The binder covers an acidic, loop-rich surface of gamma-L-glutamyl-butirosin B gamma-glutamyl cyclotransferase from Planctomycetaceae, where a tryptophan and a few other nonpolar side chains lie among aspartates and glutamates. All structures and binding outcomes here are computed, and none has been measured in an experiment.

Target sequence: MFMNKRLPLFVFGTLRRGEVNHHYLAGRYERMIPATLAEYAVVDELMIDRVPGEKVSGELYFLRTDIYDDTMRHCDDLEEIPPGEIKGEWYERREVVVDTAEGEVTAWAYVAPD

Starting design, a 94-residue minibinder: SLVKFIPSLAEAVLSLLDGGFDEAVVESSVRAVFAKHGDAERYLSEERAKEAVRQVYSEVREALKDIAPLLSPGERRFLQMRLGMRKLKPVLEQ

Modelled complex:
């Protein structure tokens, strides 16, 4: 059971700066940089899934380490992933590699489940 | 799996919540879901999908009637989408 890896969080939708759910992240990260997730596309309004050759633009958040677990718990709650789980009804939290101006970074992302 | 079509059907419900109930919108929105998901007929008939959309539209509209006018457009759309998804699942899995 892979829990507690403290990766940065890639977001593409309602968690982004200026979007309706950004308050889950506001004041809880050390820095944010733009990022792109290759081989994924937005497939429904709130969801991304693997689509070969596509990419999703988003934001990569390096979360405050002192409250990392709390912040991720709240984001998991938003995405309806139960405590202690990696998959919920609608989303899976998956390790992905995103592209940034600083190079490739391994991150968490909420994606359509396999 | 039936669950993979639920977000698209929830978007159909949102179209009705945005513009008001209209049977032509039910039909065109559901047809678009089936066009987008070419294998959907293996899991779900178009008639059953339309019935679910009608039912869930009514339930979401009623559930949110007092608070939806107080929300920003983004807050309203997010809540409507998530509640639509939650209500569609049990209706379609019966």
């Amino acid at each position: 059971m892979f829990m507690n890896k403290r990766l940065p969080l890639f977001v593409f939708g309602t968690l982004r700066r200026g979007e309706v759910n950004h308050h889950y992240l506001a004041g809880r990260y050390e820095r944010m940089i733009p990022a792109t997730l290759a081989e994924y596309a937005v497939v429904d309004e709130l969801m991304i899934d693997r689509v070969p050759g596509e990419k999703v633009s988003g934001e990569l958040y390096f979360l405050r380490t002192d409250i990392y677990d709390d912040t991720m718990r709240h984001c998991d709650d938003l995405e309806e992933i139960p405590p202690g789980e990696i998959k919920g009804e609608w989303y899976e939290r998956r390790e992905v590699v995103v592209d940034t101006a600083e190079g490739e970074v391994t991150a968490w992302a909420y994606v359509a489940p396999d | 799996s039936l669950v993979k079509f639920i977000p698209s059907l929830a978007e159909a419900v949102l179209s009705l919540l945005d513009g008001g109930f209209d049977e032509a919108v039910v039909e065109s929105s559901v047809r678009a879901v089936f066009a987008k998901h070419g294998d959907a007929e293996r899991y779900l008939s178009e008639e059953r999908a339309k019935e679910a959309v009608r039912q869930v539209y009514s339930e979401v509209r009623e559930a949110l009637k007092d608070i939806a006018p107080l929300l920003s457009p983004g807050e309203r759309r997010f809540l409507q989408m998530r509640l639509g998804m939650r209500k569609l699942k049990p209706v379609l899995e019966q």

Helix 1 of the binder lies against target D44, E45 and W90, and helix 2 also reaches D44. Helix 4 runs across target L46 and W90 and pairs its basic residues with nearby glutamates. Each mutant is made from, and compared with, the best design so far, initially the starting design.

There is reason to expect that S to A at position 8 makes binding neither stronger nor weaker. The serine, in helix 1, hydrogen bonds to target D44, which alanine only grazes. That bond seems to add little, perhaps because water serves its partners about as well. The serine stays.

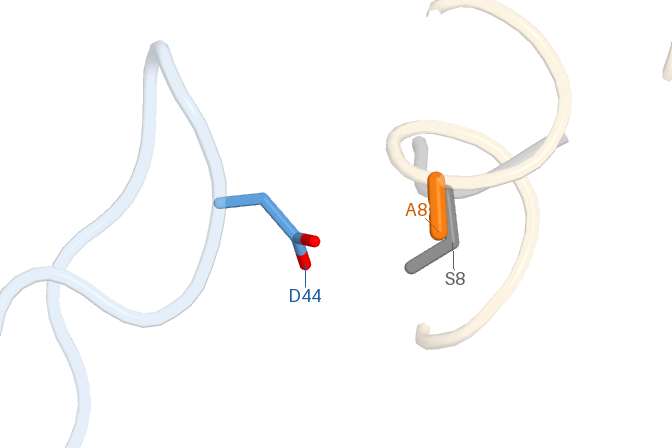
S to A at position 8, with the old side chain in gray, the new one in orange and target D44 in blue. Dashes in these pictures mark polar contacts in a single prediction; some don't hold up in repeat predictions, and the text doesn't count them.

Set against the best design so far, the mutant with E to Y at position 75 is far inferior in predicted binding. The glutamate, in helix 4, rests against target V20, and with tyrosine the binder has no reliable placement. A ring might seem a good partner for valine, and the original contact does not explain the loss.

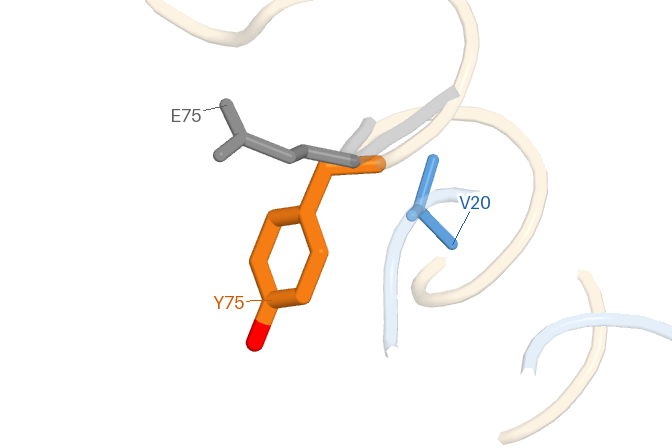
E to Y at position 75, beside target V20.

A mutant combining M to Q at position 81, R to K at position 82 and K to H at position 89 is predicted to bind far worse. In helix 4, M81 and R82 touch target L46, R82 also holds target E79, E80 and the L78 backbone, and K89 meets target E89 and W90. No dependable complex emerges. Lost nonpolar surface, shorter reach and reduced charge could each contribute.

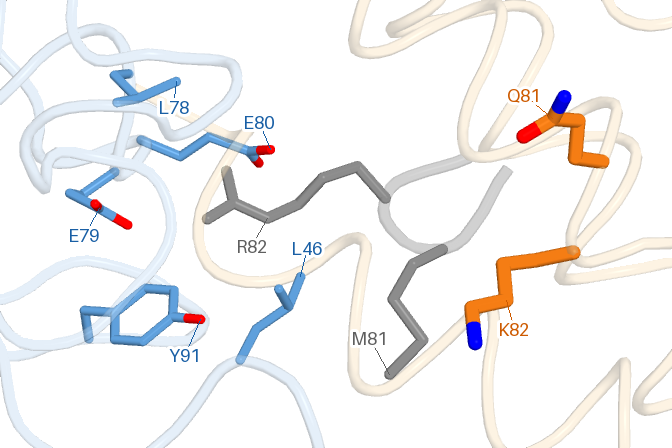
R to K at position 82 and M to Q at position 81, overlaid on the earlier pose with target L46, L78, E79, E80 and Y91.

With F to Y at position 78, R to E at position 82 and M to R at position 85, modeled binding falls far short of the best design so far. Binder F78 normally contacts target L46 and L78, while M85, also in helix 4, covers target W90. The mutant's placement is uncertain. Glutamate at 82 would plausibly repel target E79 and E80, but its effect cannot be separated from the others.

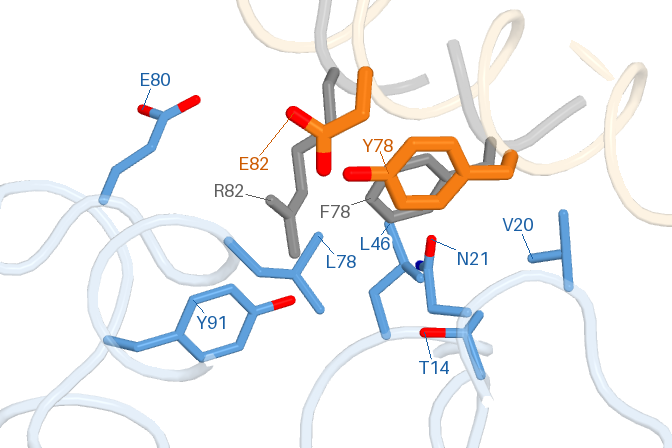
F to Y at position 78 and R to E at position 82, near target T14, L46, L78 and E80.

R to H at position 77 can be expected to make binding much weaker. This helix 4 arginine lies along target E45 and forms a salt bridge with it, whereas the mutant finds no convincing fit. Histidine is shorter and mostly uncharged, so it probably cannot sustain the pairing.

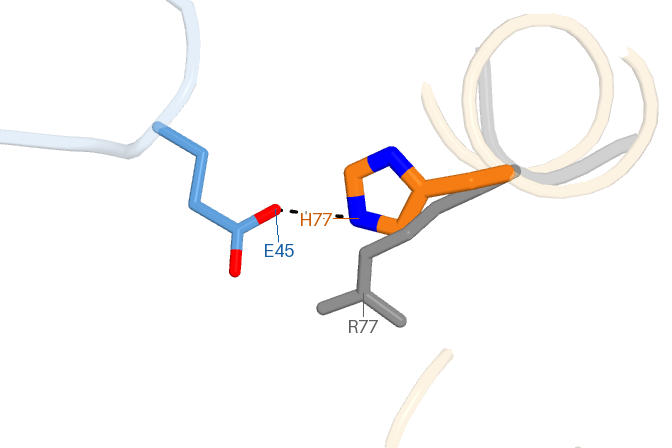
R to H at position 77, beside target E45.

Compared with the best design so far, a mutant carrying I to Y at position 6, S to N at position 8 and R to H at position 77 has far inferior predicted binding. The original residues meet target W90, D44 and E45, respectively, and their replacements cannot be placed with confidence. The histidine is damaging alone, so this says little about the two helix 1 mutations.

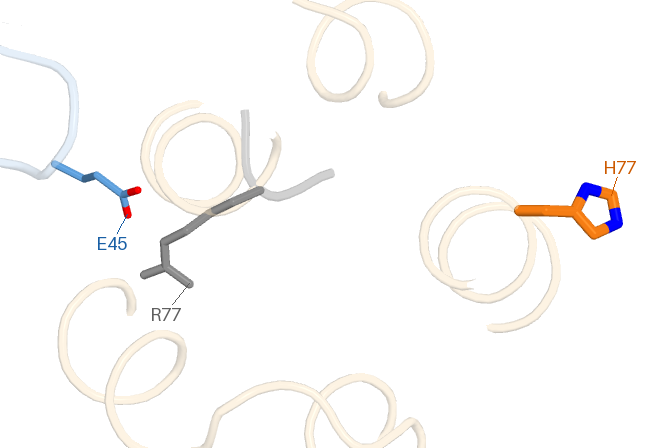
R to H at position 77, overlaid on the earlier pose with target E45.

The mutant with V to N at position 3, F to V at position 5 and M to I at position 81 is predicted to bind better. In helix 1, N3 keeps valine's contact with target W90 and adds hydrogen bonds to the side chain and backbone of target E89. Position 5 has no lasting contact before or after. Binder I81 retains target L46 and also touches E45. Elsewhere, binder K4 gains a hydrogen bond to the target P113 backbone, while R77 loses its packing against target E45. The new polar contacts may explain the gain, though no single mutation can be credited. All three carry forward.

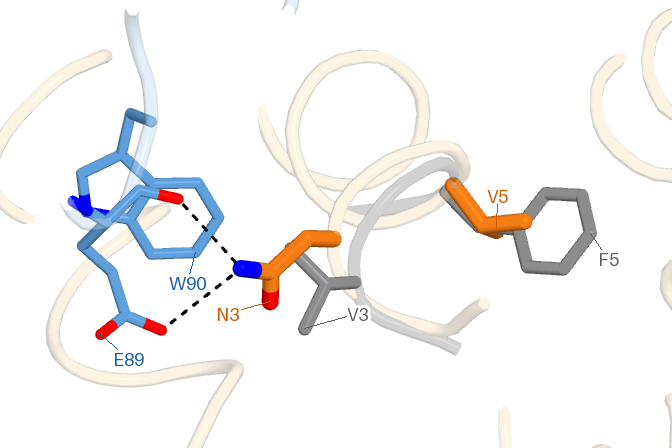
V to N at position 3 and F to V at position 5, with target E89 and W90.

With N to W at position 3, computed binding underperforms the best design so far. Tryptophan spreads over target W90, A112 and P113, but the hydrogen bonds to target E89 disappear, as does the one from binder K4 to target P113. Broader packing apparently does not repay those losses.

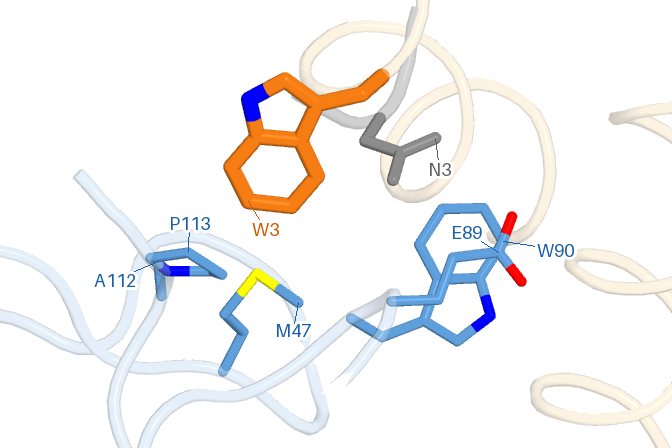
N to W at position 3, among target E89, W90, A112 and P113.

There is reason to expect that M to Y at position 85 makes binding much weaker. Methionine lies against target W90, and the tyrosine mutant has no trustworthy bound structure. One possibility is that its hydroxyl lands in nonpolar surroundings without a partner.

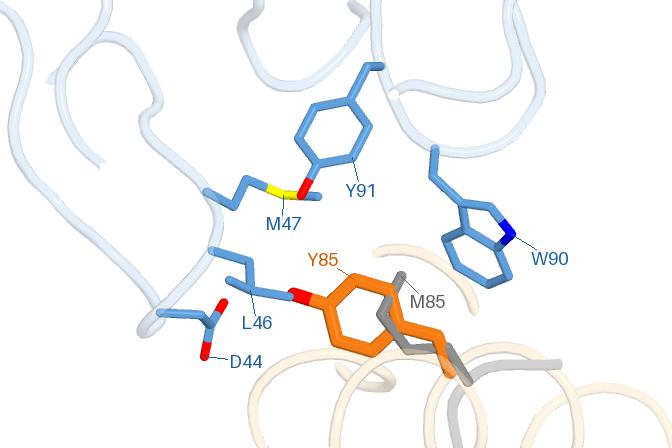
M to Y at position 85, near target L46, M47, W90 and Y91.

Set against the best design so far, S to K at position 8 gives inferior predicted binding. Lysine replaces the hydrogen bond to target D44 with a salt bridge. However, binder K36 loses its own bridge to D44 and its bond to the target V43 backbone, and binder N3 lets go of the target E89 side chain. The new lysine seems to compete for an acid that already has a partner.

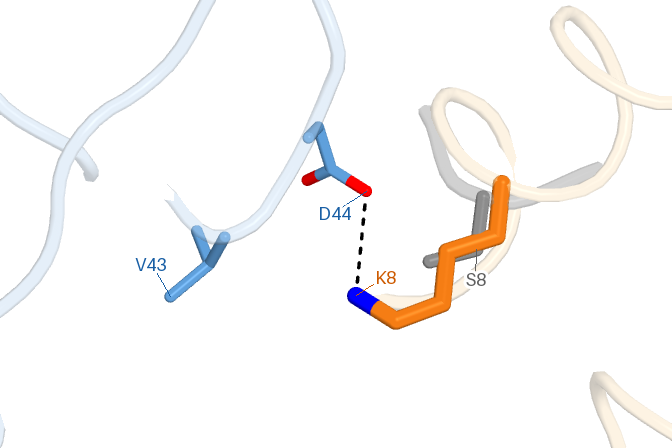
S to K at position 8, beside target V43 and D44.

A mutant with E to H at position 11, R to M at position 82 and K to R at position 89 is expected to bind far worse. In helix 1, H11 touches target D44 but gives up E45. Binder M82 keeps only target L46, losing L78, E79, E80 and Y91. Binder R89 still pairs with target E89 but leaves W90, and binder N3 detaches from both. The missing salt bridges at 82 are a plausible cause, though not an isolated one.

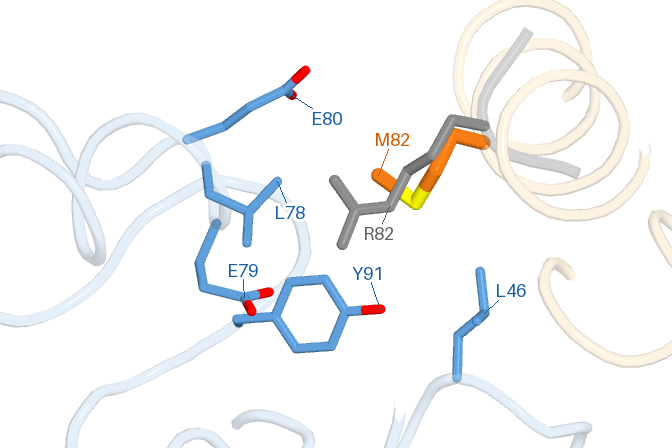
R to M at position 82, with target L46, L78, E79, E80 and Y91.

With I to N at position 6, predicted binding trails the best design so far by a wide margin. The helix 1 isoleucine sits against target W90, and the mutant cannot be positioned reliably. A polar amide is probably a poor substitute for hydrocarbon beside that ring.

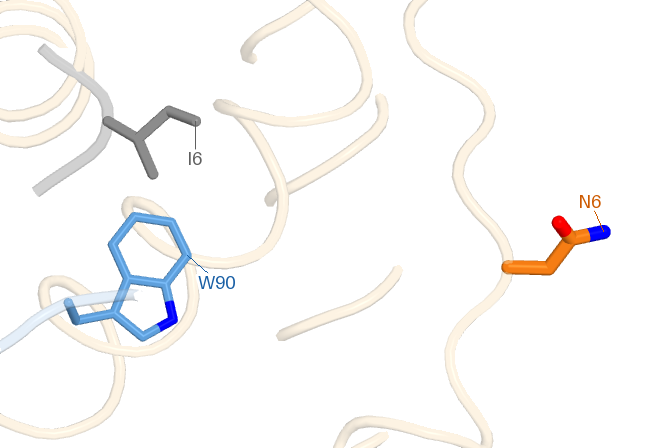
I to N at position 6, overlaid on the earlier pose with target W90.

E to V at position 11 can be expected to make binding stronger. Glutamate hydrogen bonds to the target E45 backbone but puts a negative charge near target D44. Valine stays against both residues without that charge. Relief of repulsion likely outweighs the lost bond, along with the lapsed contacts of binder N3 with the target E89 side chain, K36 with target V43, and R82 with target L46. The valine carries forward.

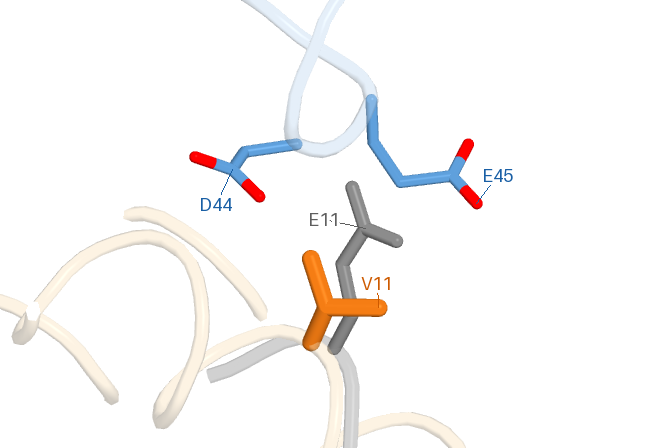
E to V at position 11, beside target D44 and E45.

Next to the best design so far, the mutant with K to R at position 36 is far inferior in modeled binding. The helix 2 lysine forms a salt bridge with target D44, while arginine yields no credible complex. Since the charge is unchanged, the larger head group may be the difficulty.

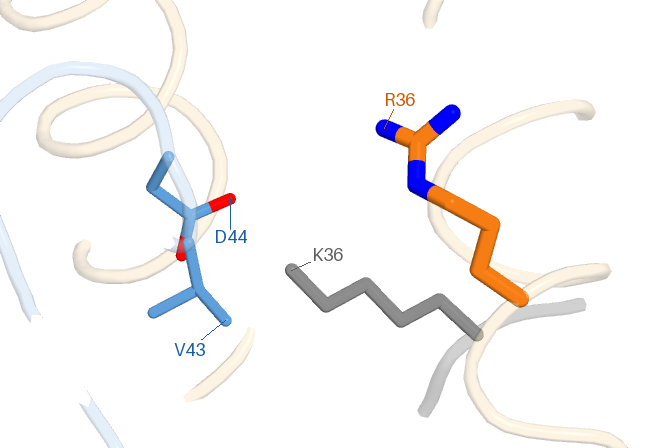
K to R at position 36, overlaid on the earlier pose with target V43 and D44.

The mutant combining I to T at position 6, M to E at position 85 and K to R at position 89 is predicted to bind far worse. All the original residues touch target W90, and the new arrangement is unresolved. Thinning the nonpolar cover of that ring while adding an acid near an acidic surface may be responsible.

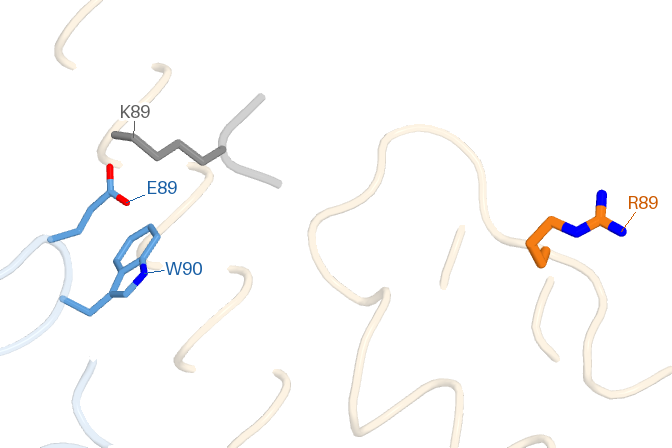
K to R at position 89, overlaid on the earlier pose with target E89 and W90.

With L to A at position 14, predicted binding outperforms the best design so far. The helix 1 leucine only brushes target E45, and alanine makes no persistent contact. Yet binder N3 regains its bond to the target E89 side chain, and binder R82 again rests on target L46. The benefit looks indirect, perhaps from letting the helices settle differently. The alanine carries forward.

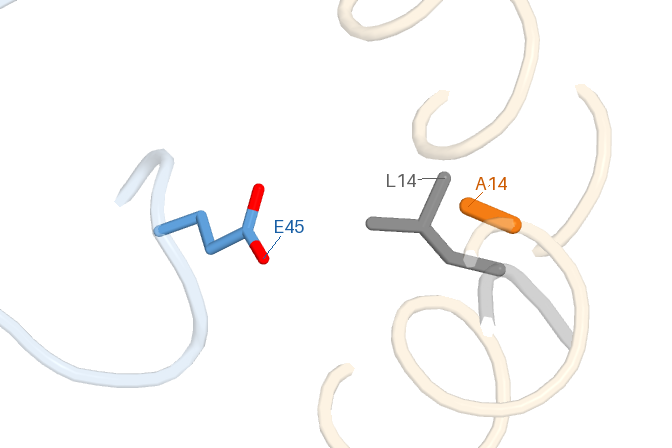
L to A at position 14, near target E45.

There is reason to expect that M to W at position 85 leaves binding about the same. Tryptophan keeps the contact with target W90 and extends to L46, M47 and Y91, with no evident benefit. Its tolerance suggests that size alone is not tyrosine's problem here. The methionine stays.

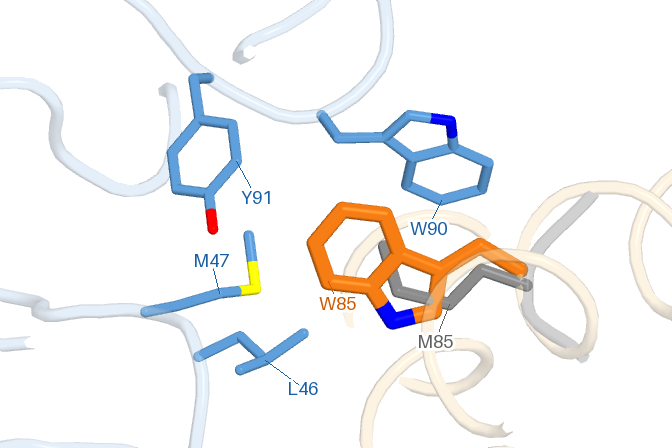
M to W at position 85, among target L46, M47, W90 and Y91.

Compared with the best design so far, F to H at position 78 gives inferior computed binding. Both rings touch target T14 and L46, so the contacts do not explain the difference. The smaller, more polar histidine may gain less from burial.

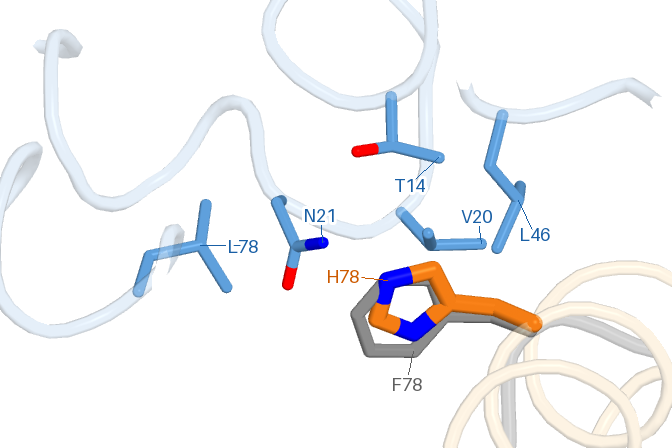
F to H at position 78, with target T14, V20, N21, L46 and L78.

The mutant with R to H at position 82 is predicted to bind far worse. Arginine bridges to target E79 and E80, hydrogen bonds to target Y91 and the L78 backbone, and lies against L46 and Y91. With histidine, no clear binding mode remains, probably because it lacks both the reach and the charge.

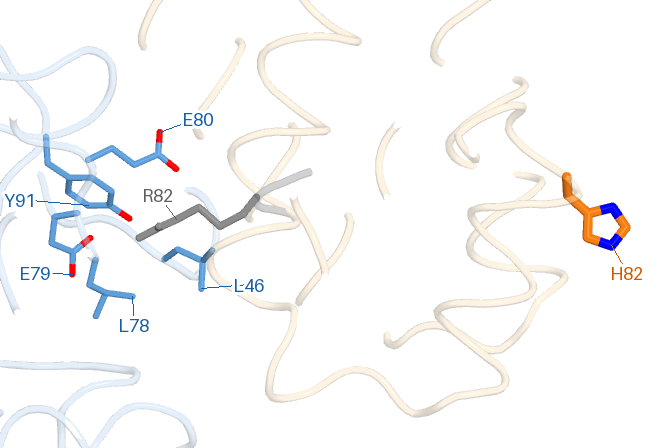
R to H at position 82, overlaid on the earlier pose with target L46, L78, E79, E80 and Y91.

The best design overall carries V to N at position 3, F to V at position 5, E to V at position 11, L to A at position 14 and M to I at position 81. It is predicted to bind far better than the starting design, and its interface is modeled with confidence.

Final sequence: SLNKVIPSLAVAVASLLDGGFDEAVVESSVRAVFAKHGDAERYLSEERAKEAVRQVYSEVREALKDIAPLLSPGERRFLQIRLGMRKLKPVLEQ

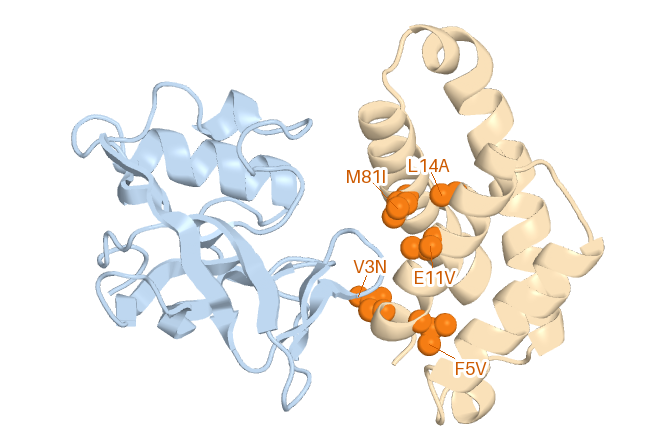
The final complex, with the target in pale blue, the binder in pale orange and side chains that differ from the start as orange spheres.

The predictions favor a binder that covers target W90 and L46 with nonpolar side chains: isoleucine at 6, phenylalanine at 78, and methionine or tryptophan at 85. Around these, they favor specific basic partners for the target's acids: lysine at 36 for D44, arginine at 77 for E45, and arginine at 82 for E79 and E80. Binder R86 and K89 also form salt bridges, though neither is tested alone. Helix 1 does best with a hydrogen-bonding asparagine at 3, a small residue at 8, an uncharged valine at 11 and alanine at 14. Valine at 5 and isoleucine at 81 are supported only in combination with N3.

The models argue against an acid at binder position 11, a competing lysine at 8, tryptophan at 3, asparagine at 6, tyrosine at 75 or 85, and histidine at 77, 78 or 82. Even arginine for lysine at 36 is disfavored, which suggests that this surface needs the right side-chain shape as well as the right charge.